Nanobody design against a DUF4377 domain-containing protein

The target is a DUF4377 domain-containing protein from Flavobacteriaceae.

Target sequence: MKTIFFMFLSLTALMGKPTIQDSVVEATYNGYVDEMYEFTDADGSTYGFAEIEASAAQKYDLDSTDLVGKLFRVTYKMDTAVDEEDEEYDIYVIVDLKVLE

Starting nanobody, numbered sequentially along the chain: QVQLVESGGGSVQAGGSLRLSCAASGYTLKYYTIGWFRQAPGKEREGVAALDIRGGKTYYADSVKGRFTVSLDNAKNTVYLQMNSLKPEDTALYYCAALWRRNGRKLDPEEYDYWGQGTQVTVSA

Backbone model:
Amino acid sequence: MKTIFFMFLSLTALMGKPTIQDSVVEATYNGYVDEMYEFTDADGSTYGFAEIEASAAQKYDLDSTDLVGKLFRVTYKMDTAVDEEDEEYDIYVIVDLKVLE
Amino acid sequence: QVQLVESGGGSVQAGGSLRLSCAASGYTLKYYTIGWFRQAPGKEREGVAALDIRGGKTYYADSVKGRFTVSLDNAKNTVYLQMNSLKPEDTALYYCAALWRRNGRKLDPEEYDYWGQGTQVTVSA
């Protein structure tokens, strides 16, 4: 029992130092809504991104109304934000964008 | 890659006013938070005020609320710090700094990526 438990923990540790691993979703851009970049995937799930990294912002200006309704491959990560009371909360950050034809 | 240049520092008597300017070049400001920081001799650098350019939200240290106002001139790519009712304890080297728009602590100098060279403000009793 304990030996199996240690082997399981060793396998988790052998995954090594975590590489920053971004997530990817294909979703349609809805616009800048309620201080978030809002996207909806084919399943109807809505994604709200509080921030966008410089590299993605340089490729596409999501303030352009011409981009609303376009399908993107969105590369993103989770990060932590802090409110004015020093309370932490999770946000999602756009790391990369690619418009899909 | 933003470059920042402060100006407008100087000497005033207590109760006076100054306006500092933070001129930015090399990149558009709309994705940045611009923060004002100060450092008095023998003290750590502390946050004074910040402006989230895109959201328009302002942040102030308690010691300056009601006396200092941060604002933007978008055409000149310049952020201002209007300092009113100045006190001798406001004497410091004032810096502007830029943070790519992140949901971090806006008055924490460790959050900021780009820094100006500073402008001296001296307030006489």

All structures and binding effects here are model predictions, so experiments might show something different.

1. Q: What does Y59N/N103Y do to the starting nanobody?

A: The pair is predicted to be helpful and becomes the template. In CDR3, Tyr103 keeps asparagine's contacts with target Glu51 and Ala81 and adds packing on Ala50 and Glu51, plausibly through its broad ring, though a backbone bond to Val82 drops out. Binder Arg102 trades packing on target Glu51 for bonds to Tyr32 and Glu35. Position 59, in CDR2, loses only a marginal contact.

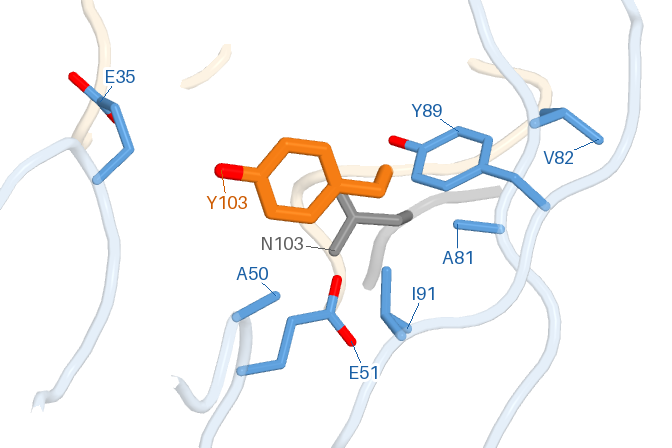
N103Y near target Ala50, Glu51 and Ala81, with the old side chain gray, the new one orange and target residues blue. In every panel, a dashed line is a polar contact in that particular model; the discussion ignores those that don't recur across predictions.

2. Q: How does Y31G/G104L compare with the template?

A: It is predicted to be very harmful, leaving no reliable pose. Glycine removes the CDR1 ring that rests on target Ile52 and Ala57, a likely cost. Leucine also adds bulk where binder Gly104 only grazes target Val82.

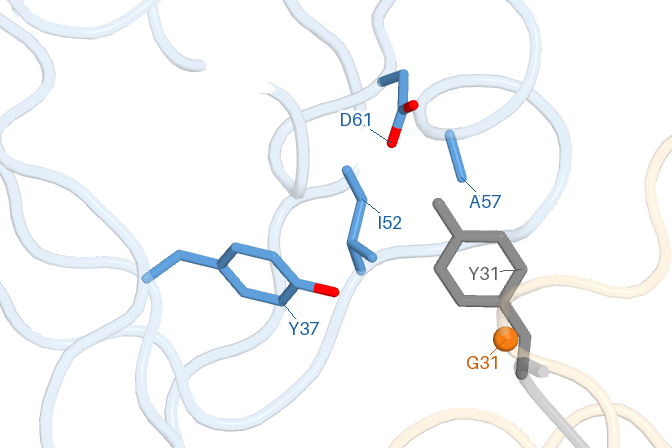
Y31G with target Ile52 and Ala57.

3. Q: What follows from R54K/R102M?

A: The prediction is severe harm, with no dependable pose. Both template arginines hydrogen-bond to target Tyr32, while Arg54 pairs with target Asp63 and Arg102 with Glu35. Lysine offers fewer hydrogen-bonding groups and methionine has no charge, so either could undo this network.

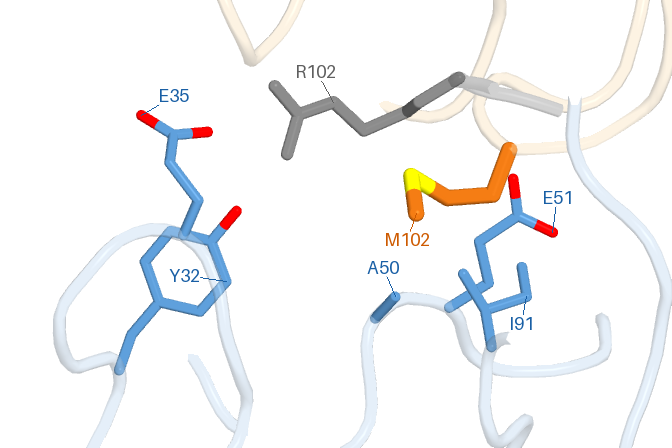
R102M on the template's pose, with target Tyr32 and Glu35.

4. Q: How does K57L/R105I fare?

A: It is predicted to be very harmful, and the binder's placement becomes uncertain. Binder Lys57 has no lasting contact here, but Arg105 packs on target Val82 and forms salt bridges with Asp86 and Glu88. Isoleucine cannot pair with these acids, which may explain the loss.

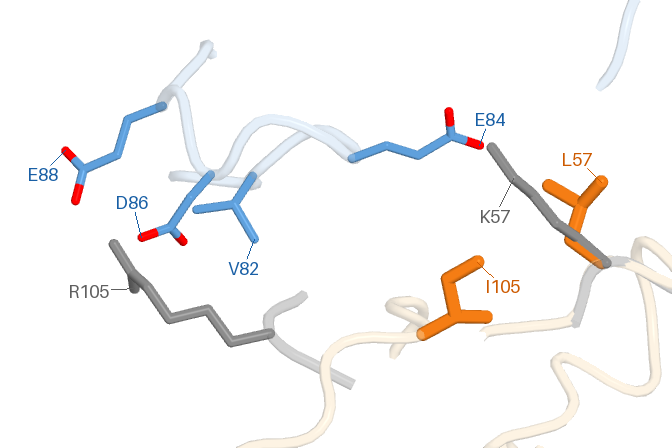
K57L/R105I on the template's pose, with target Val82, Asp86 and Glu88.

5. Q: What is the effect of T28L/K57R?

A: These mutations are predicted to be helpful and enter the template. In CDR1, Thr28 has no stable contact, whereas the longer, nonpolar Leu28 packs against Ala57 and Gln58 on a target helix. That is the likelier source of the gain, since neither residue at binder position 57 engages steadily here.

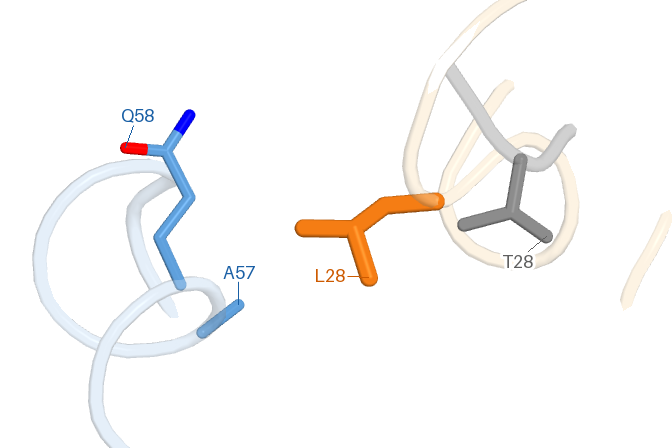
T28L with target Ala57 and Gln58.

6. Q: What happens with R54Q/R101Q/Y103Q?

A: The set is predicted to be highly harmful. Neutral glutamines cannot reproduce the salt bridges from binder Arg54 to target Asp63, or from Arg101 to target Glu51 and Asp79. The binder docks differently, with Gln54 on target Thr46, Gln101 on target Ser45 and Tyr47, and Gln103 unengaged.

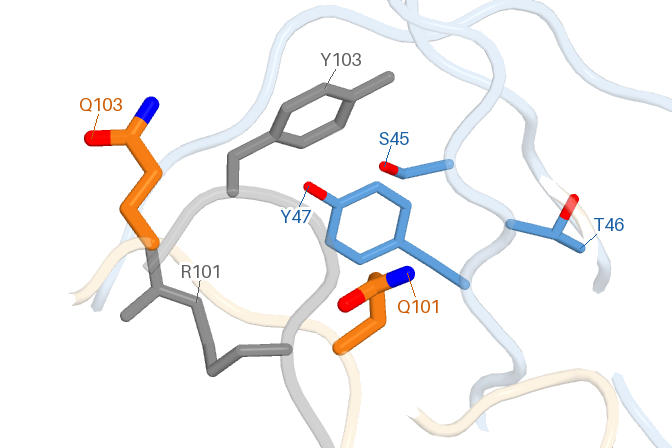
R101Q/Y103Q with target Ser45, Thr46 and Tyr47, the old binder laid onto the new pose.

7. Q: Where does Y31K/G104S lead?

A: It is predicted to be very harmful, yielding no trustworthy pose. Charged, flexible lysine probably covers target Ile52 and Ala57 less well than the tyrosine ring. Serine replaces a glycine that only brushes the target, although it could restrict the loop.

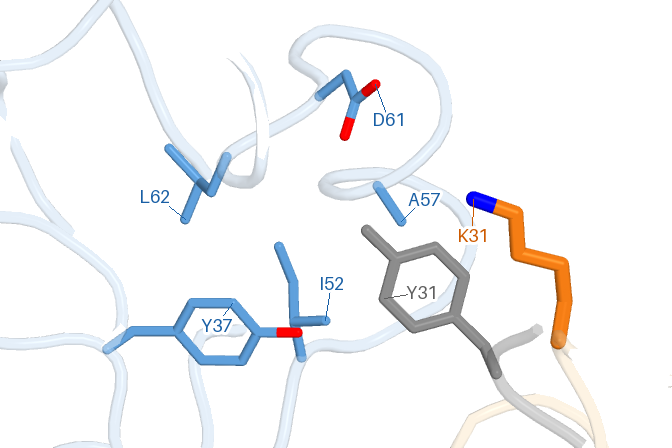
Y31K on the template's pose, with target Ile52 and Ala57.

8. Q: What does Y31W/W100L/R101H do?

A: The model predicts major harm and cannot place the binder reliably. Binder Trp100 hydrogen-bonds to the backbone of target Ile52 and packs on Glu53, Ala54 and Ala57, but leucine has no side-chain donor. Histidine lacks arginine's reach and dependable charge, and Trp31 may be too bulky. Any of these could matter.

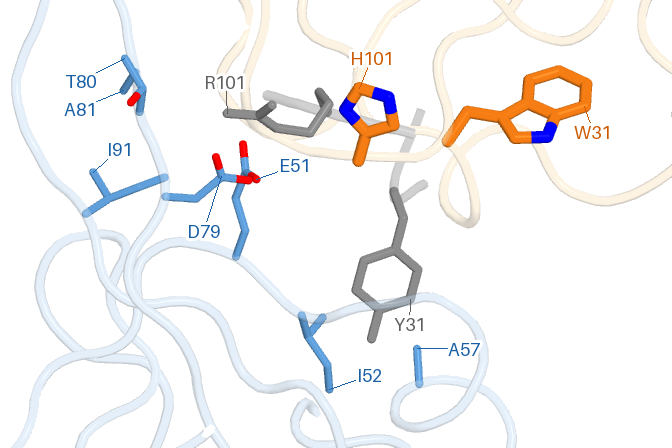
Y31W/R101H on the template's pose, with target Glu51, Ile52, Ala57 and Asp79.

9. Q: How does R54T/R102K compare?

A: It is predicted to be severely harmful, with no credible pose. Threonine is short and neutral, ill suited to replacing Arg54 at target Tyr32 and Asp63. Lys102 retains the charge but may not span target Tyr32 and Glu35 as arginine does.

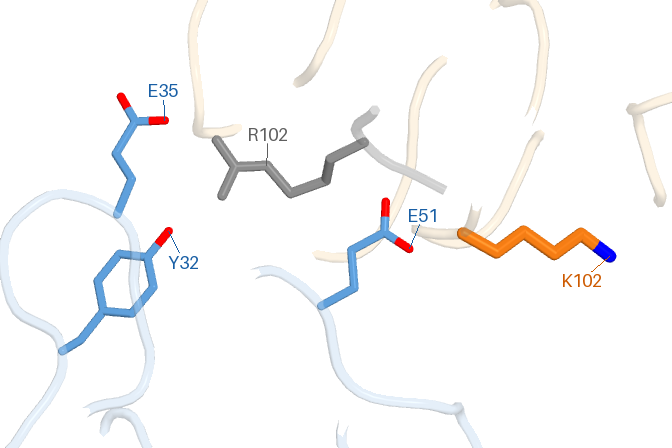
R102K on the template's pose, with target Tyr32 and Glu35.

10. Q: What comes of Y103A/G104W/R105K in CDR3?

A: This combination is predicted to be harmful. Ala103 keeps the backbone bonds that the template's tyrosine now makes to target Glu51 and Val82, but loses the hydrogen bond to Glu35 and packing on Ala50, Glu51 and Ile91. Trp104 reaches target Glu88, while Lys105 disengages. Binder Arg101 and Arg102 also lose bonds, suggesting a loosened loop.

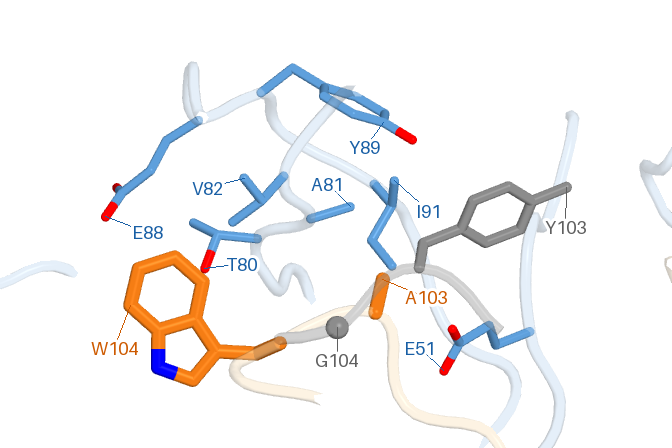
Y103A/G104W with target Glu51, Val82, Glu88 and Ile91.

11. Q: What about Y103A/R105Y?

A: The predicted effect is very harmful, and no pose is convincing. Along with the ring at binder position 103 goes the charge that pairs Arg105 with target Glu88. Ala103 still permits docking in trial 10, which casts suspicion on Tyr105 without isolating it.

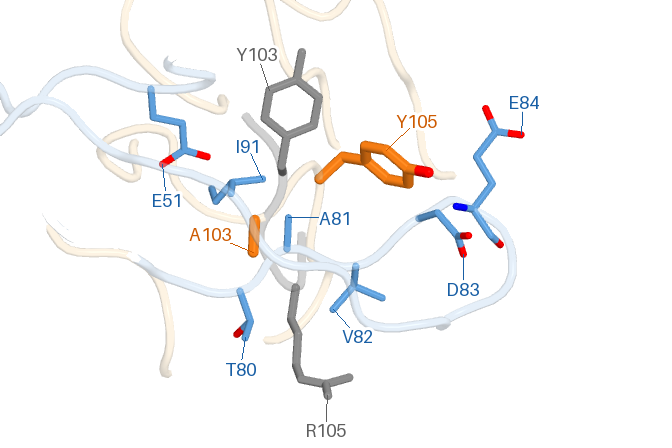
Y103A/R105Y with target Glu51, Val82 and Ile91.

12. Q: How does L28Y/R101P/R105F fare?

A: It is predicted to be highly harmful. The binder reorients: Tyr28 lies on target Met36, Tyr89 and Ile91, Pro101 meets target Tyr47, and Phe105 finds no steady partner. Removing arginines that pair with target acids probably destabilizes the original arrangement.

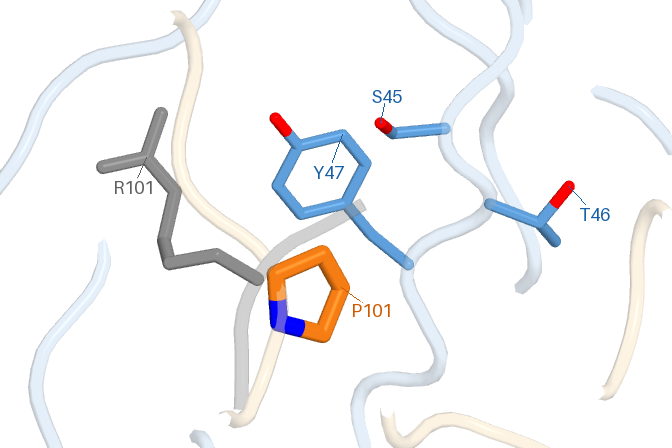
R101P with target Ser45, Thr46 and Tyr47, the old binder laid onto the new pose.

13. Q: What results from L28D/R57T/R101Q?

A: Substantial harm is predicted, along with a different pose. Asp28 loses leucine's helix packing, and binder position 57 remains unengaged. Gln101 leaves target Glu51 and Asp79 for Ser45 and Tyr47, echoing trial 6 and suggesting that Arg101 helps fix the orientation.

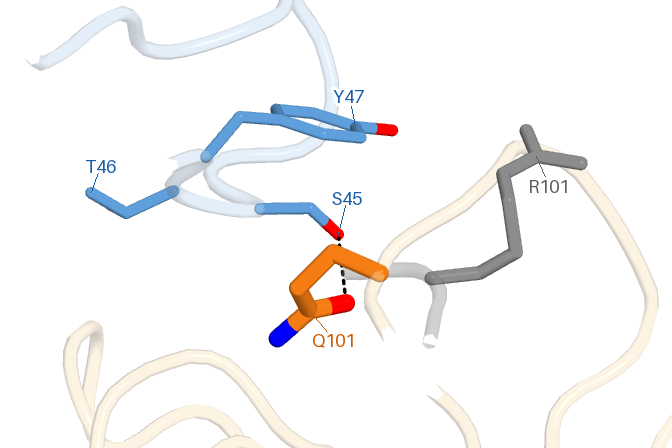
R101Q with target Ser45 and Tyr47, the old binder laid onto the new pose.

14. Q: What does L28I/R102K/R105L do?

A: The set is predicted to be very harmful, leaving the docking unresolved. Isoleucine reshapes the contact with target Ala57 and Gln58, lysine may weaken the links to target Tyr32 and Glu35, and leucine cannot pair with target Glu88. Their effects cannot be separated.

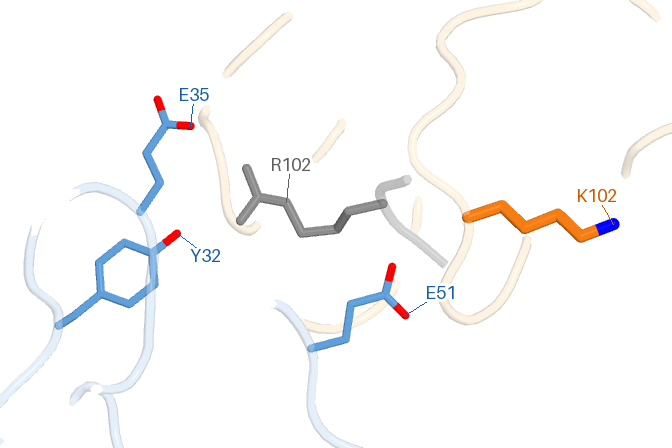
R102K with target Tyr32, Glu35 and Glu51.

15. Q: What is the effect of G104L/R105K/E111Y?

A: It is predicted to be helpful and becomes the template. Lys105 packs on target Val82, Glu84 and Asp86, and its salt bridge goes to Asp86 rather than arginine's partner, Glu88. Leu104 and Tyr111 only skim the target, and Tyr103 loses packing on target Ala81. Removing the charge of binder Glu111 may ease repulsion from the acidic surface. Lys105 makes no steady contact in trial 10, so its value probably depends on its neighbors.

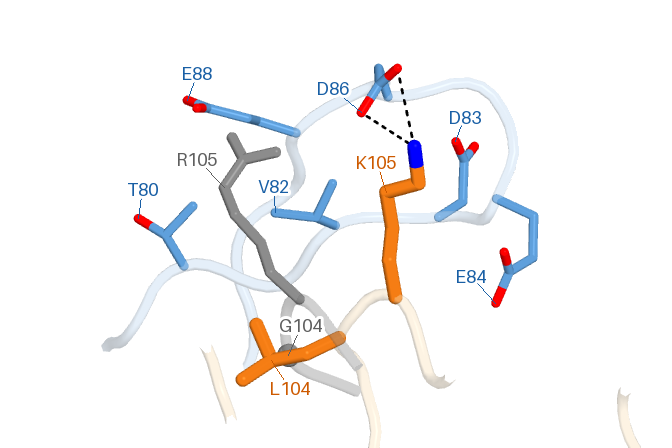
G104L/R105K with target Val82, Glu84, Asp86 and Glu88.

16. Q: How does R101D/Y103V compare?

A: This pair is predicted to be severely harmful, with no reliable pose. Aspartate puts a negative charge where binder Arg101 pairs with target Glu51 and Asp79, probably causing repulsion. Valine offers less surface than tyrosine for covering target Ala50 and Glu51.

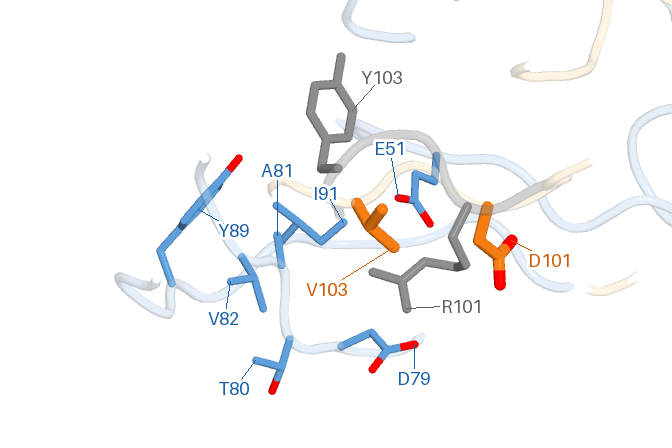
R101D/Y103V on the template's pose, with target Glu51, Asp79 and Val82.

17. Q: What follows from R101Y/Y103E?

A: It is predicted to be very harmful, and the pose shifts. Tyr101 only brushes target Ala50 and Glu51, without arginine's salt bridges. Glu103 keeps the backbone bonds and still packs, but brings an acid close to target Glu51. Binder Arg54 and Arg102 lose their hydrogen bonds to target Tyr32, and Arg102 its salt bridge to Glu35.

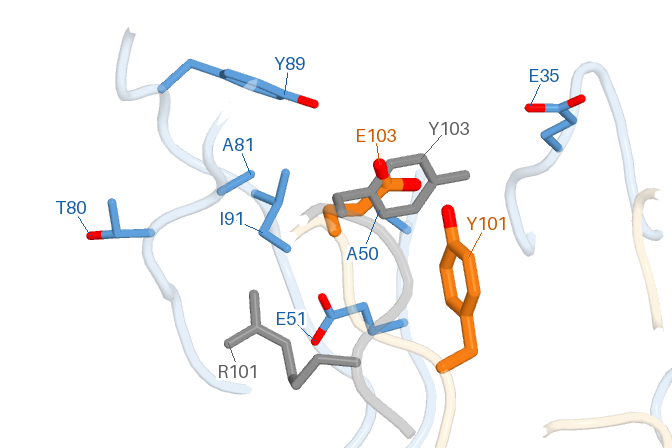
R101Y/Y103E with target Glu35, Ala50 and Glu51.

The best design is the template from trial 15, carrying T28L/K57R/Y59N/N103Y/G104L/R105K/E111Y. It has a confidently modelled interface and is predicted to be far better than the start.

Final sequence: QVQLVESGGGSVQAGGSLRLSCAASGYLLKYYTIGWFRQAPGKEREGVAALDIRGGRTNYADSVKGRFTVSLDNAKNTVYLQMNSLKPEDTALYYCAALWRRYLKKLDPEYYDYWGQGTQVTVSA

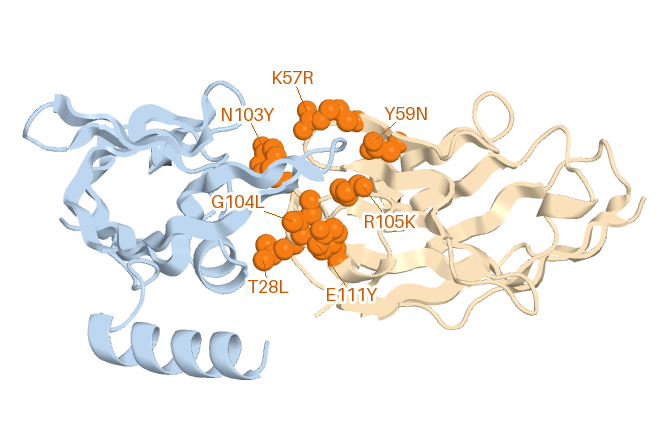
The final complex, with the target pale blue, the binder pale orange and side chains that differ from the start as orange spheres.

The predictions favor positive side chains facing this acidic target. Binder Arg54 pairs with target Asp63, Arg101 with Glu51 and Asp79, and Arg102 with Glu35, while Arg54 and Arg102 also hydrogen-bond to target Tyr32. Binder Lys30 engages target Asp61 and Asp63, Lys105 engages Asp86, and Arg57 reaches Glu35 in the final model.

They also favor nonpolar and aromatic packing: binder Leu28, Tyr31 and Trp100 around the target's Ile52 to Gln58 stretch, and binder Tyr103 on target Ala50 and Glu51, supported by backbone bonds to Glu51 and Val82.

Because mutations always come in groups, individual roles are inferred. Even so, the predictions argue against replacing binder Arg54, Arg101 or Arg102, even with lysine at 54 or 102, and against changing the rings at 31, 100 and 103, removing the positive charge at 105, or adding acids at the interface.